The surface that this binder covers on the archaeal large ribosomal subunit protein uL30 is a patch of helices and loops, where acidic side chains lie beside exposed backbone, an arginine and a few hydrophobic residues. The binder, a 64-residue minibinder, meets it with its first and third helices. All structures and binding changes here are computed predictions, not laboratory measurements.

Target sequence: MLAVIKVRGSNKTDVHIRRAFQELRLLKNNHLVLVDESQIGQVRKAKDYVTWGEIDEEHLLKLLQERGRMTGNKPLDDTVLNELGFGSLKEVASRLLDGSLKIRDIENMKPVFRMNPPRKGYHSTKRTVKTKGALGYRGKDINKLIDAMLEGGKSGQGEN

Starting binder sequence: SEEERAREIIFMAYLTSKKMPEKRDVVERVLRALAEEMKGNPKIAAAVRKQLARLERLRRKAAQ

Modelled complex:
């Protein structure tokens, strides 16, 4: 499972890139979406505007707890857990990671996670991670970025 | 364990009733049998009641 984060504006992009963002539901900077292998083609179309990597269970659980939202902007609660048959959000995270549950299977859950700007800011949003920027695939380092965005909103050194 | 099996049944009931509306009557029968089997477990009984209430909401929407 990949977490995909929009790190720069996509105004004045061609129609195919805009369509990719619409299909990903990834329309605003610092929004995060969870994607599977069927969506990787759309992520690659948006590669110059996003960063992505493999989210682990620990960070997925934090994301669900702190940023998971239902219709009406309410946190996830015991009602949704009871309907799914789960004892905890940890089980939700585990089932999302193993693919037996999709975000779209959770009735009334918002598919997009609103994140803060990362603590200490991004590296250059016009260069890839491999060239000391913020864009593109970063593997498991996405989890460090997620932590920085859960804490975030403070000025920094552009360390993400 | 008996609780883990019950939770798996509730989860499969959730997915089946969402993805296969034609099986909702079967799902209800399974859930009612589970409620009786697990009546001594308050957490599972509450989860089954929540799922049955959800199933009824799904049926009302489908009838509209």

What does p.Arg54Met do in the binder's third helix? Predicted binding is essentially unchanged, and the starting design is retained. Arginine rests against the target's Glu83 and forms a salt bridge with its Glu107, while methionine keeps only the Glu83 contact. The binder's Tyr14 also stops packing against Glu107, but its Lys18 picks up the salt bridge, which may compensate.

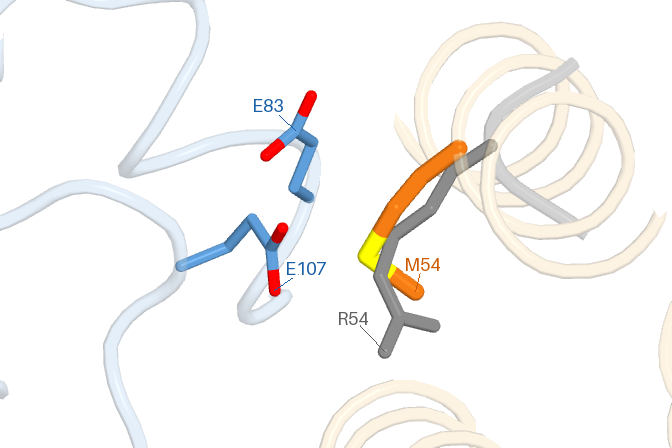
The p.Arg54Met site with target Glu83 and Glu107, showing the old side chain in gray, the new one in orange and target residues in blue. Each close-up shows one of several predicted models, with close polar atoms joined by dashes; the text counts only contacts that most of the models share.

How does p.Arg7Glu fare in the first helix? It is predicted to impair binding severely and is discarded. Arginine lies against the target's Gly85 and hydrogen-bonds to the backbone of Phe86, whereas the variant cannot be placed reliably. Glutamate cannot donate that bond, and its charge probably suits this acidic surface poorly.

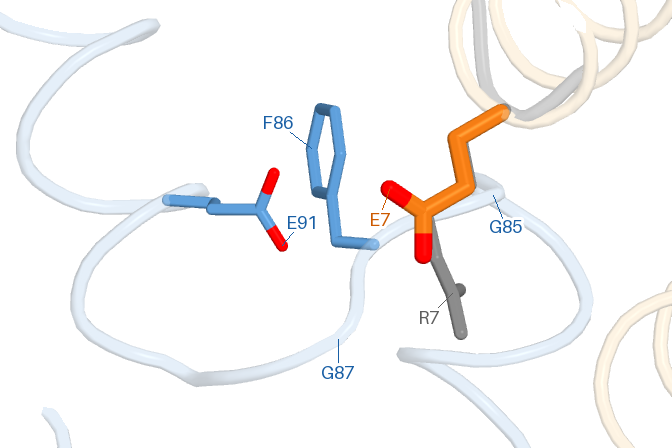
The p.Arg7Glu variant laid onto the earlier design's pose, with target Gly85, Phe86, Gly87 and Glu91.

What follows from p.Lys18Glu, further along that helix? This design scores far below the starting one. Lysine touches the target's Asp105, and with glutamate no dependable bound arrangement emerges. Repulsion from Asp105 and nearby Glu107 is a likely cause.

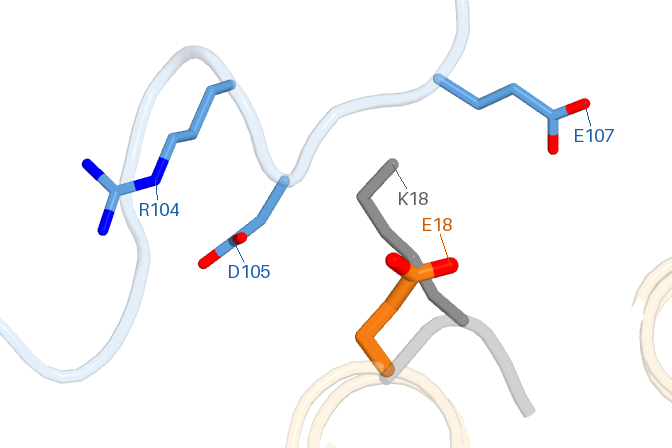
The p.Lys18Glu site with target Arg104, Asp105 and Glu107.

What is the effect of p.Ala46Gln in the third helix? It is expected to enhance affinity, making this the best design so far. Alanine has no stable contact, while the longer glutamine just reaches the target's Asn82. The binder's Arg7 also gains a hydrogen bond to the backbone of target Gly85, and either addition may help.

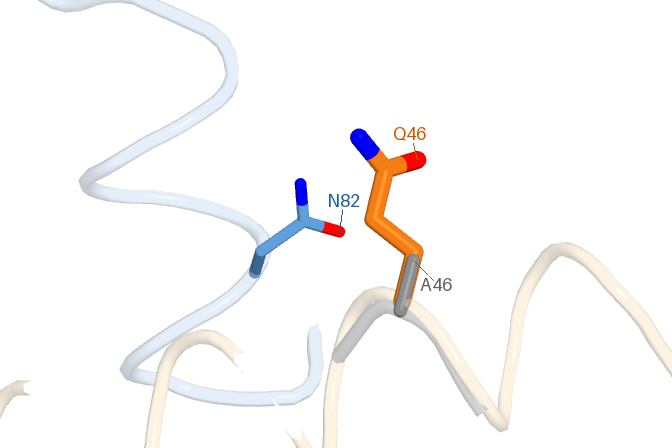
The p.Ala46Gln site with target Asn82.

How does the first helix respond to p.Tyr14Trp? Predicted binding is greatly reduced, so tyrosine stays. It nestles among the target's Glu83, Leu84, Asp105 and Glu107, hydrogen-bonding to the backbone of the last two. With tryptophan the binder's placement becomes uncertain, plausibly because the bulkier ring fits poorly and lacks the hydroxyl.

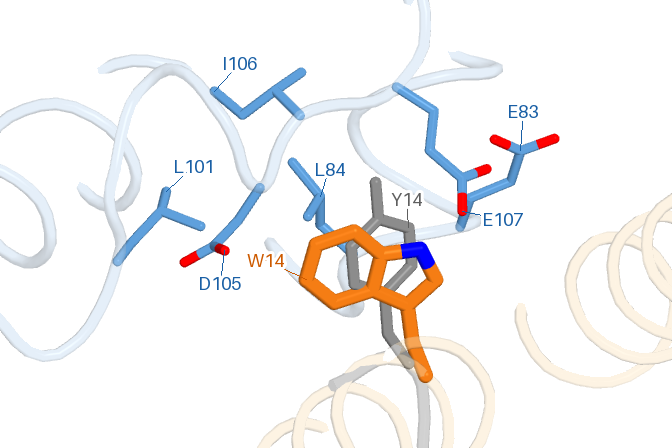
The p.Tyr14Trp variant laid onto the earlier design's pose, with target Glu83, Leu84, Leu101, Asp105, Ile106 and Glu107.

Where does p.Arg54Ile leave the binder? It scores far below the best design so far. Arginine's contacts with target Glu83 and Glu107 give way to no convincing complex. Lost charge alone is an unlikely explanation, since methionine is tolerated in the starting design. Isoleucine, branched near the backbone, may lack the reach and flexibility that the other two share.

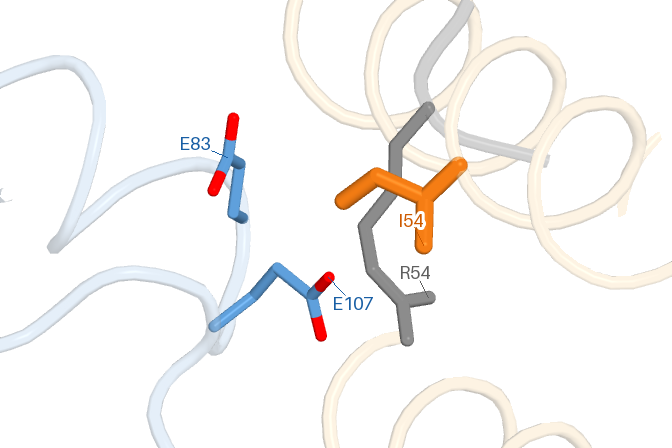
The p.Arg54Ile site with target Glu83 and Glu107.

What happens with p.Gln51Asn in the third helix? It is predicted to improve binding and is carried forward with Gln46. Both amides hydrogen-bond to the backbone of target Glu83, but the shorter one may draw the helix closer. The backbone of binder Lys43 now bonds to target Asn82, and binder Lys50 meets Thr79 and Glu83. In exchange, the binder's Arg7 loses its bond to Gly85, and its Tyr14 loses the Asp105 bond and Glu107 packing.

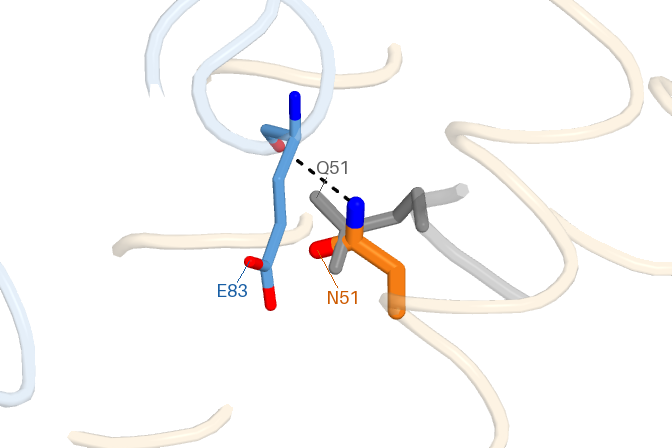
The p.Gln51Asn site with target Glu83.

What comes of p.Gln46Pro? It is expected to reduce affinity sharply, and glutamine remains. The light touch on target Asn82 disappears, as do the new contacts of binder Lys43 and Lys50, although others form with target Asp105 and Glu83. Proline lacks a backbone amide hydrogen and probably distorts this stretch of helix.

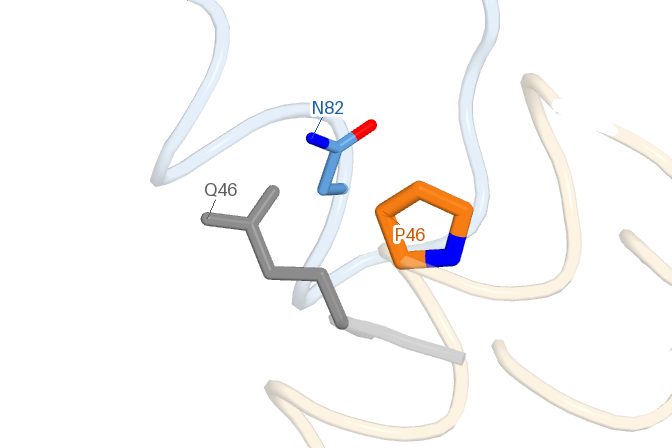
The p.Gln46Pro site with target Asn82.

How does p.Ile10Thr in the first helix compare? It scores far below the best design so far. Both residues sit against the target's Gly85, and binder Lys18 even gains a hydrogen bond to the backbone of target Arg104, so the contacts do not explain the drop. Smaller, more polar threonine may cover the loop less well.

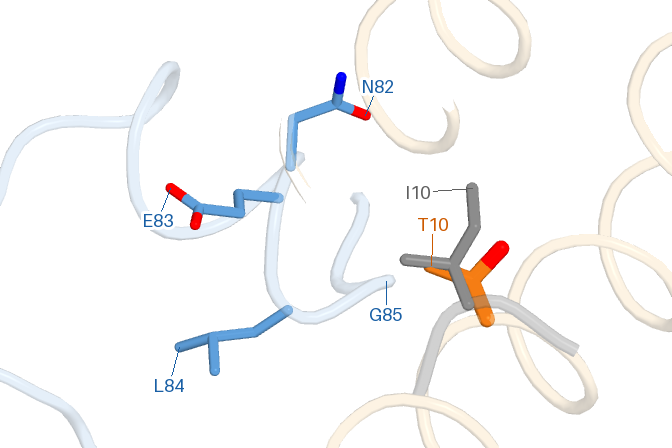
The p.Ile10Thr site with target Asn82, Glu83, Leu84 and Gly85.

What does p.Lys43Thr bring to the third helix? Predicted binding is reduced, so lysine is kept. The backbone hydrogen bond to target Asn82 is lost, and binder Lys50 leaves Thr79 and Glu83, while the first helix gains contacts with target Gly85 and Asp105. Because the lost bond involves the backbone, threonine may act by shifting the local helix geometry.

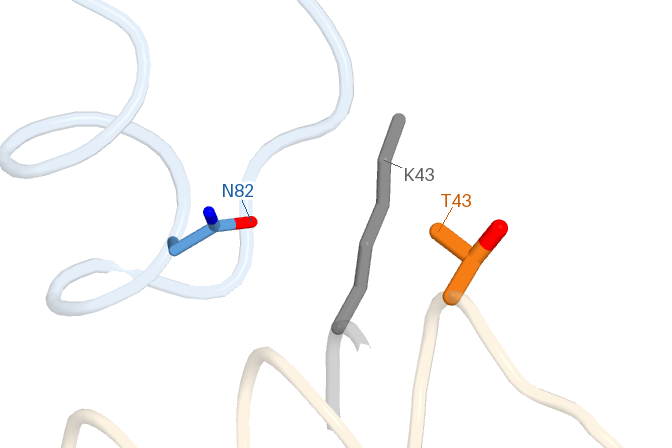
The p.Lys43Thr site with target Asn82.

And what of p.Ala47Gly, one turn along? It is expected to enhance affinity and joins Gln46 and Asn51 in the best design so far. Alanine presses against the target's Asn82, whereas glycine only grazes Asn82 and Glu83. In the binder, Arg7 now reaches target Gly87, Tyr14 regains its bond to Asp105, and Lys43 trades its Asn82 bond for packing. Removing the methyl group may let the helices settle more snugly, despite glycine's usual cost to helix stability.

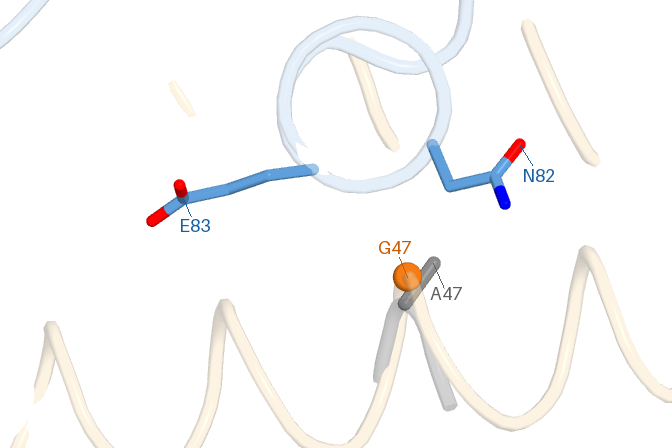
The p.Ala47Gly site with target Asn82 and Glu83.

How does p.Ala33Glu in the second helix affect the design? Predicted binding stays about the same, and the substitution is not kept. Neither residue has a steady contact with the target, which probably explains why the negative charge is tolerated.

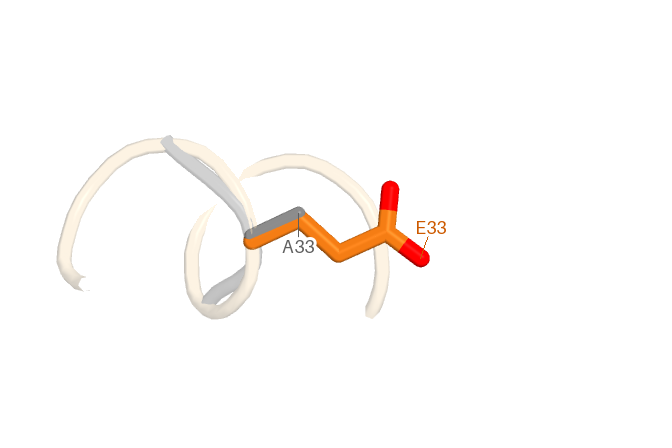
The p.Ala33Glu site, with no target residue close enough to be drawn.

What results from p.Lys50Leu in the third helix? It scores about level with the best design so far, which stands. Lysine at this stage contacts the target's Glu83, and leucine contacts both Glu83 and Thr79. Binder Gln46 meanwhile loses its packing against Thr79, so gain and loss may cancel.

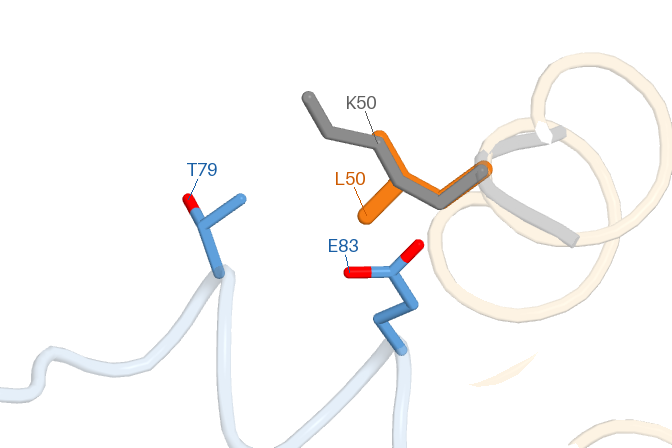
The p.Lys50Leu site with target Thr79 and Glu83.

How does p.Val48Ile fare in the same helix? Expected affinity is much the same, and valine stays. Neither side chain steadily engages the target, so the extra carbon presumably has little bearing on the interface.

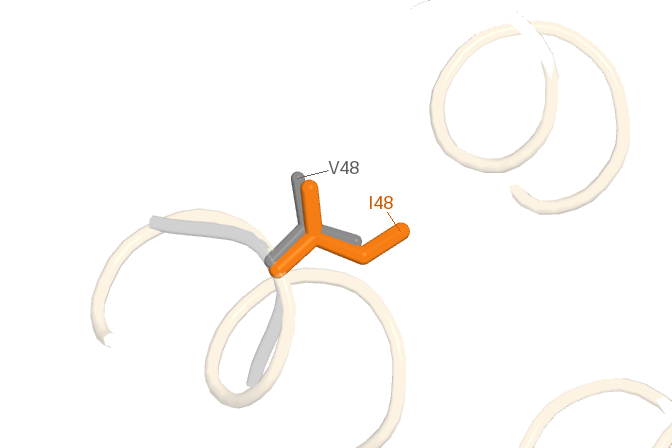
The p.Val48Ile site, with no target residue near enough to be drawn.

What does p.Phe11Met do in the first helix? It leaves predicted binding essentially unchanged and is not adopted. Phenylalanine lies against the target's Phe86, Arg95 and Leu101, and methionine keeps the first two contacts. A sizeable hydrophobic side chain seems sufficient here, even without a ring.

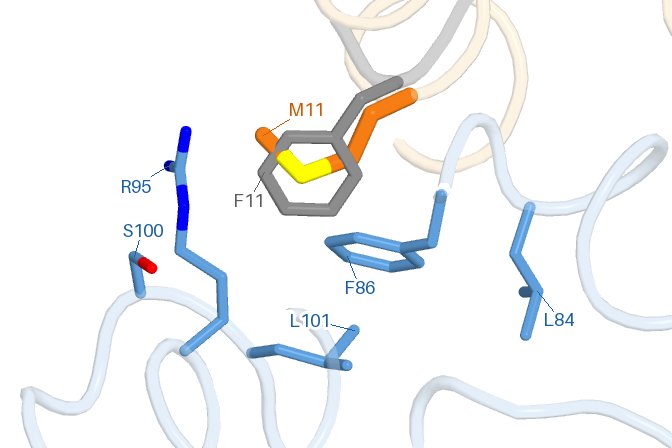
The p.Phe11Met site with target Leu84, Phe86, Arg95, Ser100 and Leu101.

What is the outcome of p.Ala45Ser in the third helix? The design scores on a par with the best design so far, and alanine remains. Neither residue makes a lasting target contact, so the added hydroxyl apparently finds no partner there.

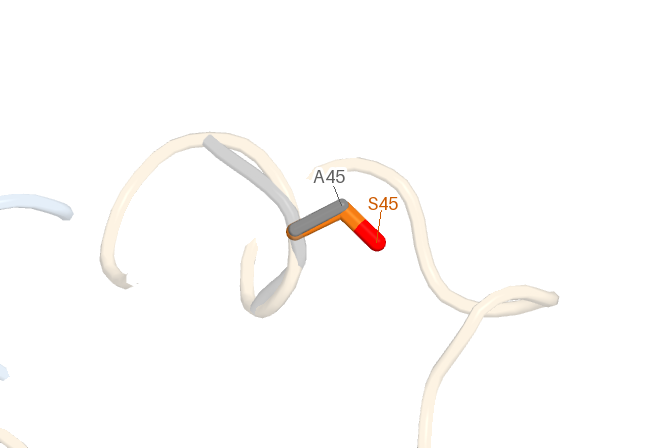
The p.Ala45Ser site, with no target residue close enough to be drawn.

The best design overall carries p.Ala46Gln/p.Ala47Gly/p.Gln51Asn. Its predicted binding is greatly improved over the start, and its interface is modelled with confidence.

Final binder sequence: SEEERAREIIFMAYLTSKKMPEKRDVVERVLRALAEEMKGNPKIAQGVRKNLARLERLRRKAAQ

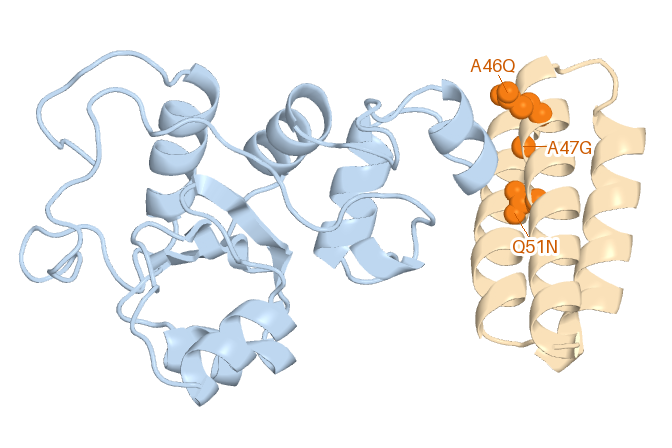
The whole final complex, with the target in pale blue, the binder in pale orange and the side chains that differ from the start as orange spheres.

The predictions favor a binder whose first helix covers the target's loops and complements its negative charge. That means Arg7 and hydrophobic Ile10 over the target's Gly85 loop, phenylalanine or methionine at position 11 against target Phe86 and Arg95, and Tyr14 bonding to the backbone of target Asp105 and Glu107. Binder Leu15 and Lys19 also meet Asp105, though neither is tested by substitution.

Along the third helix, the predictions favor a close fit to the target's Thr79, Asn82 and Glu83. The binder achieves this with Lys43, a long amide at 46, glycine at 47, lysine or leucine at 50 and a short amide at 51. Position 54 appears to need a long, flexible side chain, with arginine supplying a salt bridge to target Glu107. The substitutions tried at binder positions 33, 45 and 48 make little predicted difference. The predictions argue against glutamate at 7 or 18, tryptophan at 14, threonine at 10 or 43, proline at 46 and isoleucine at 54.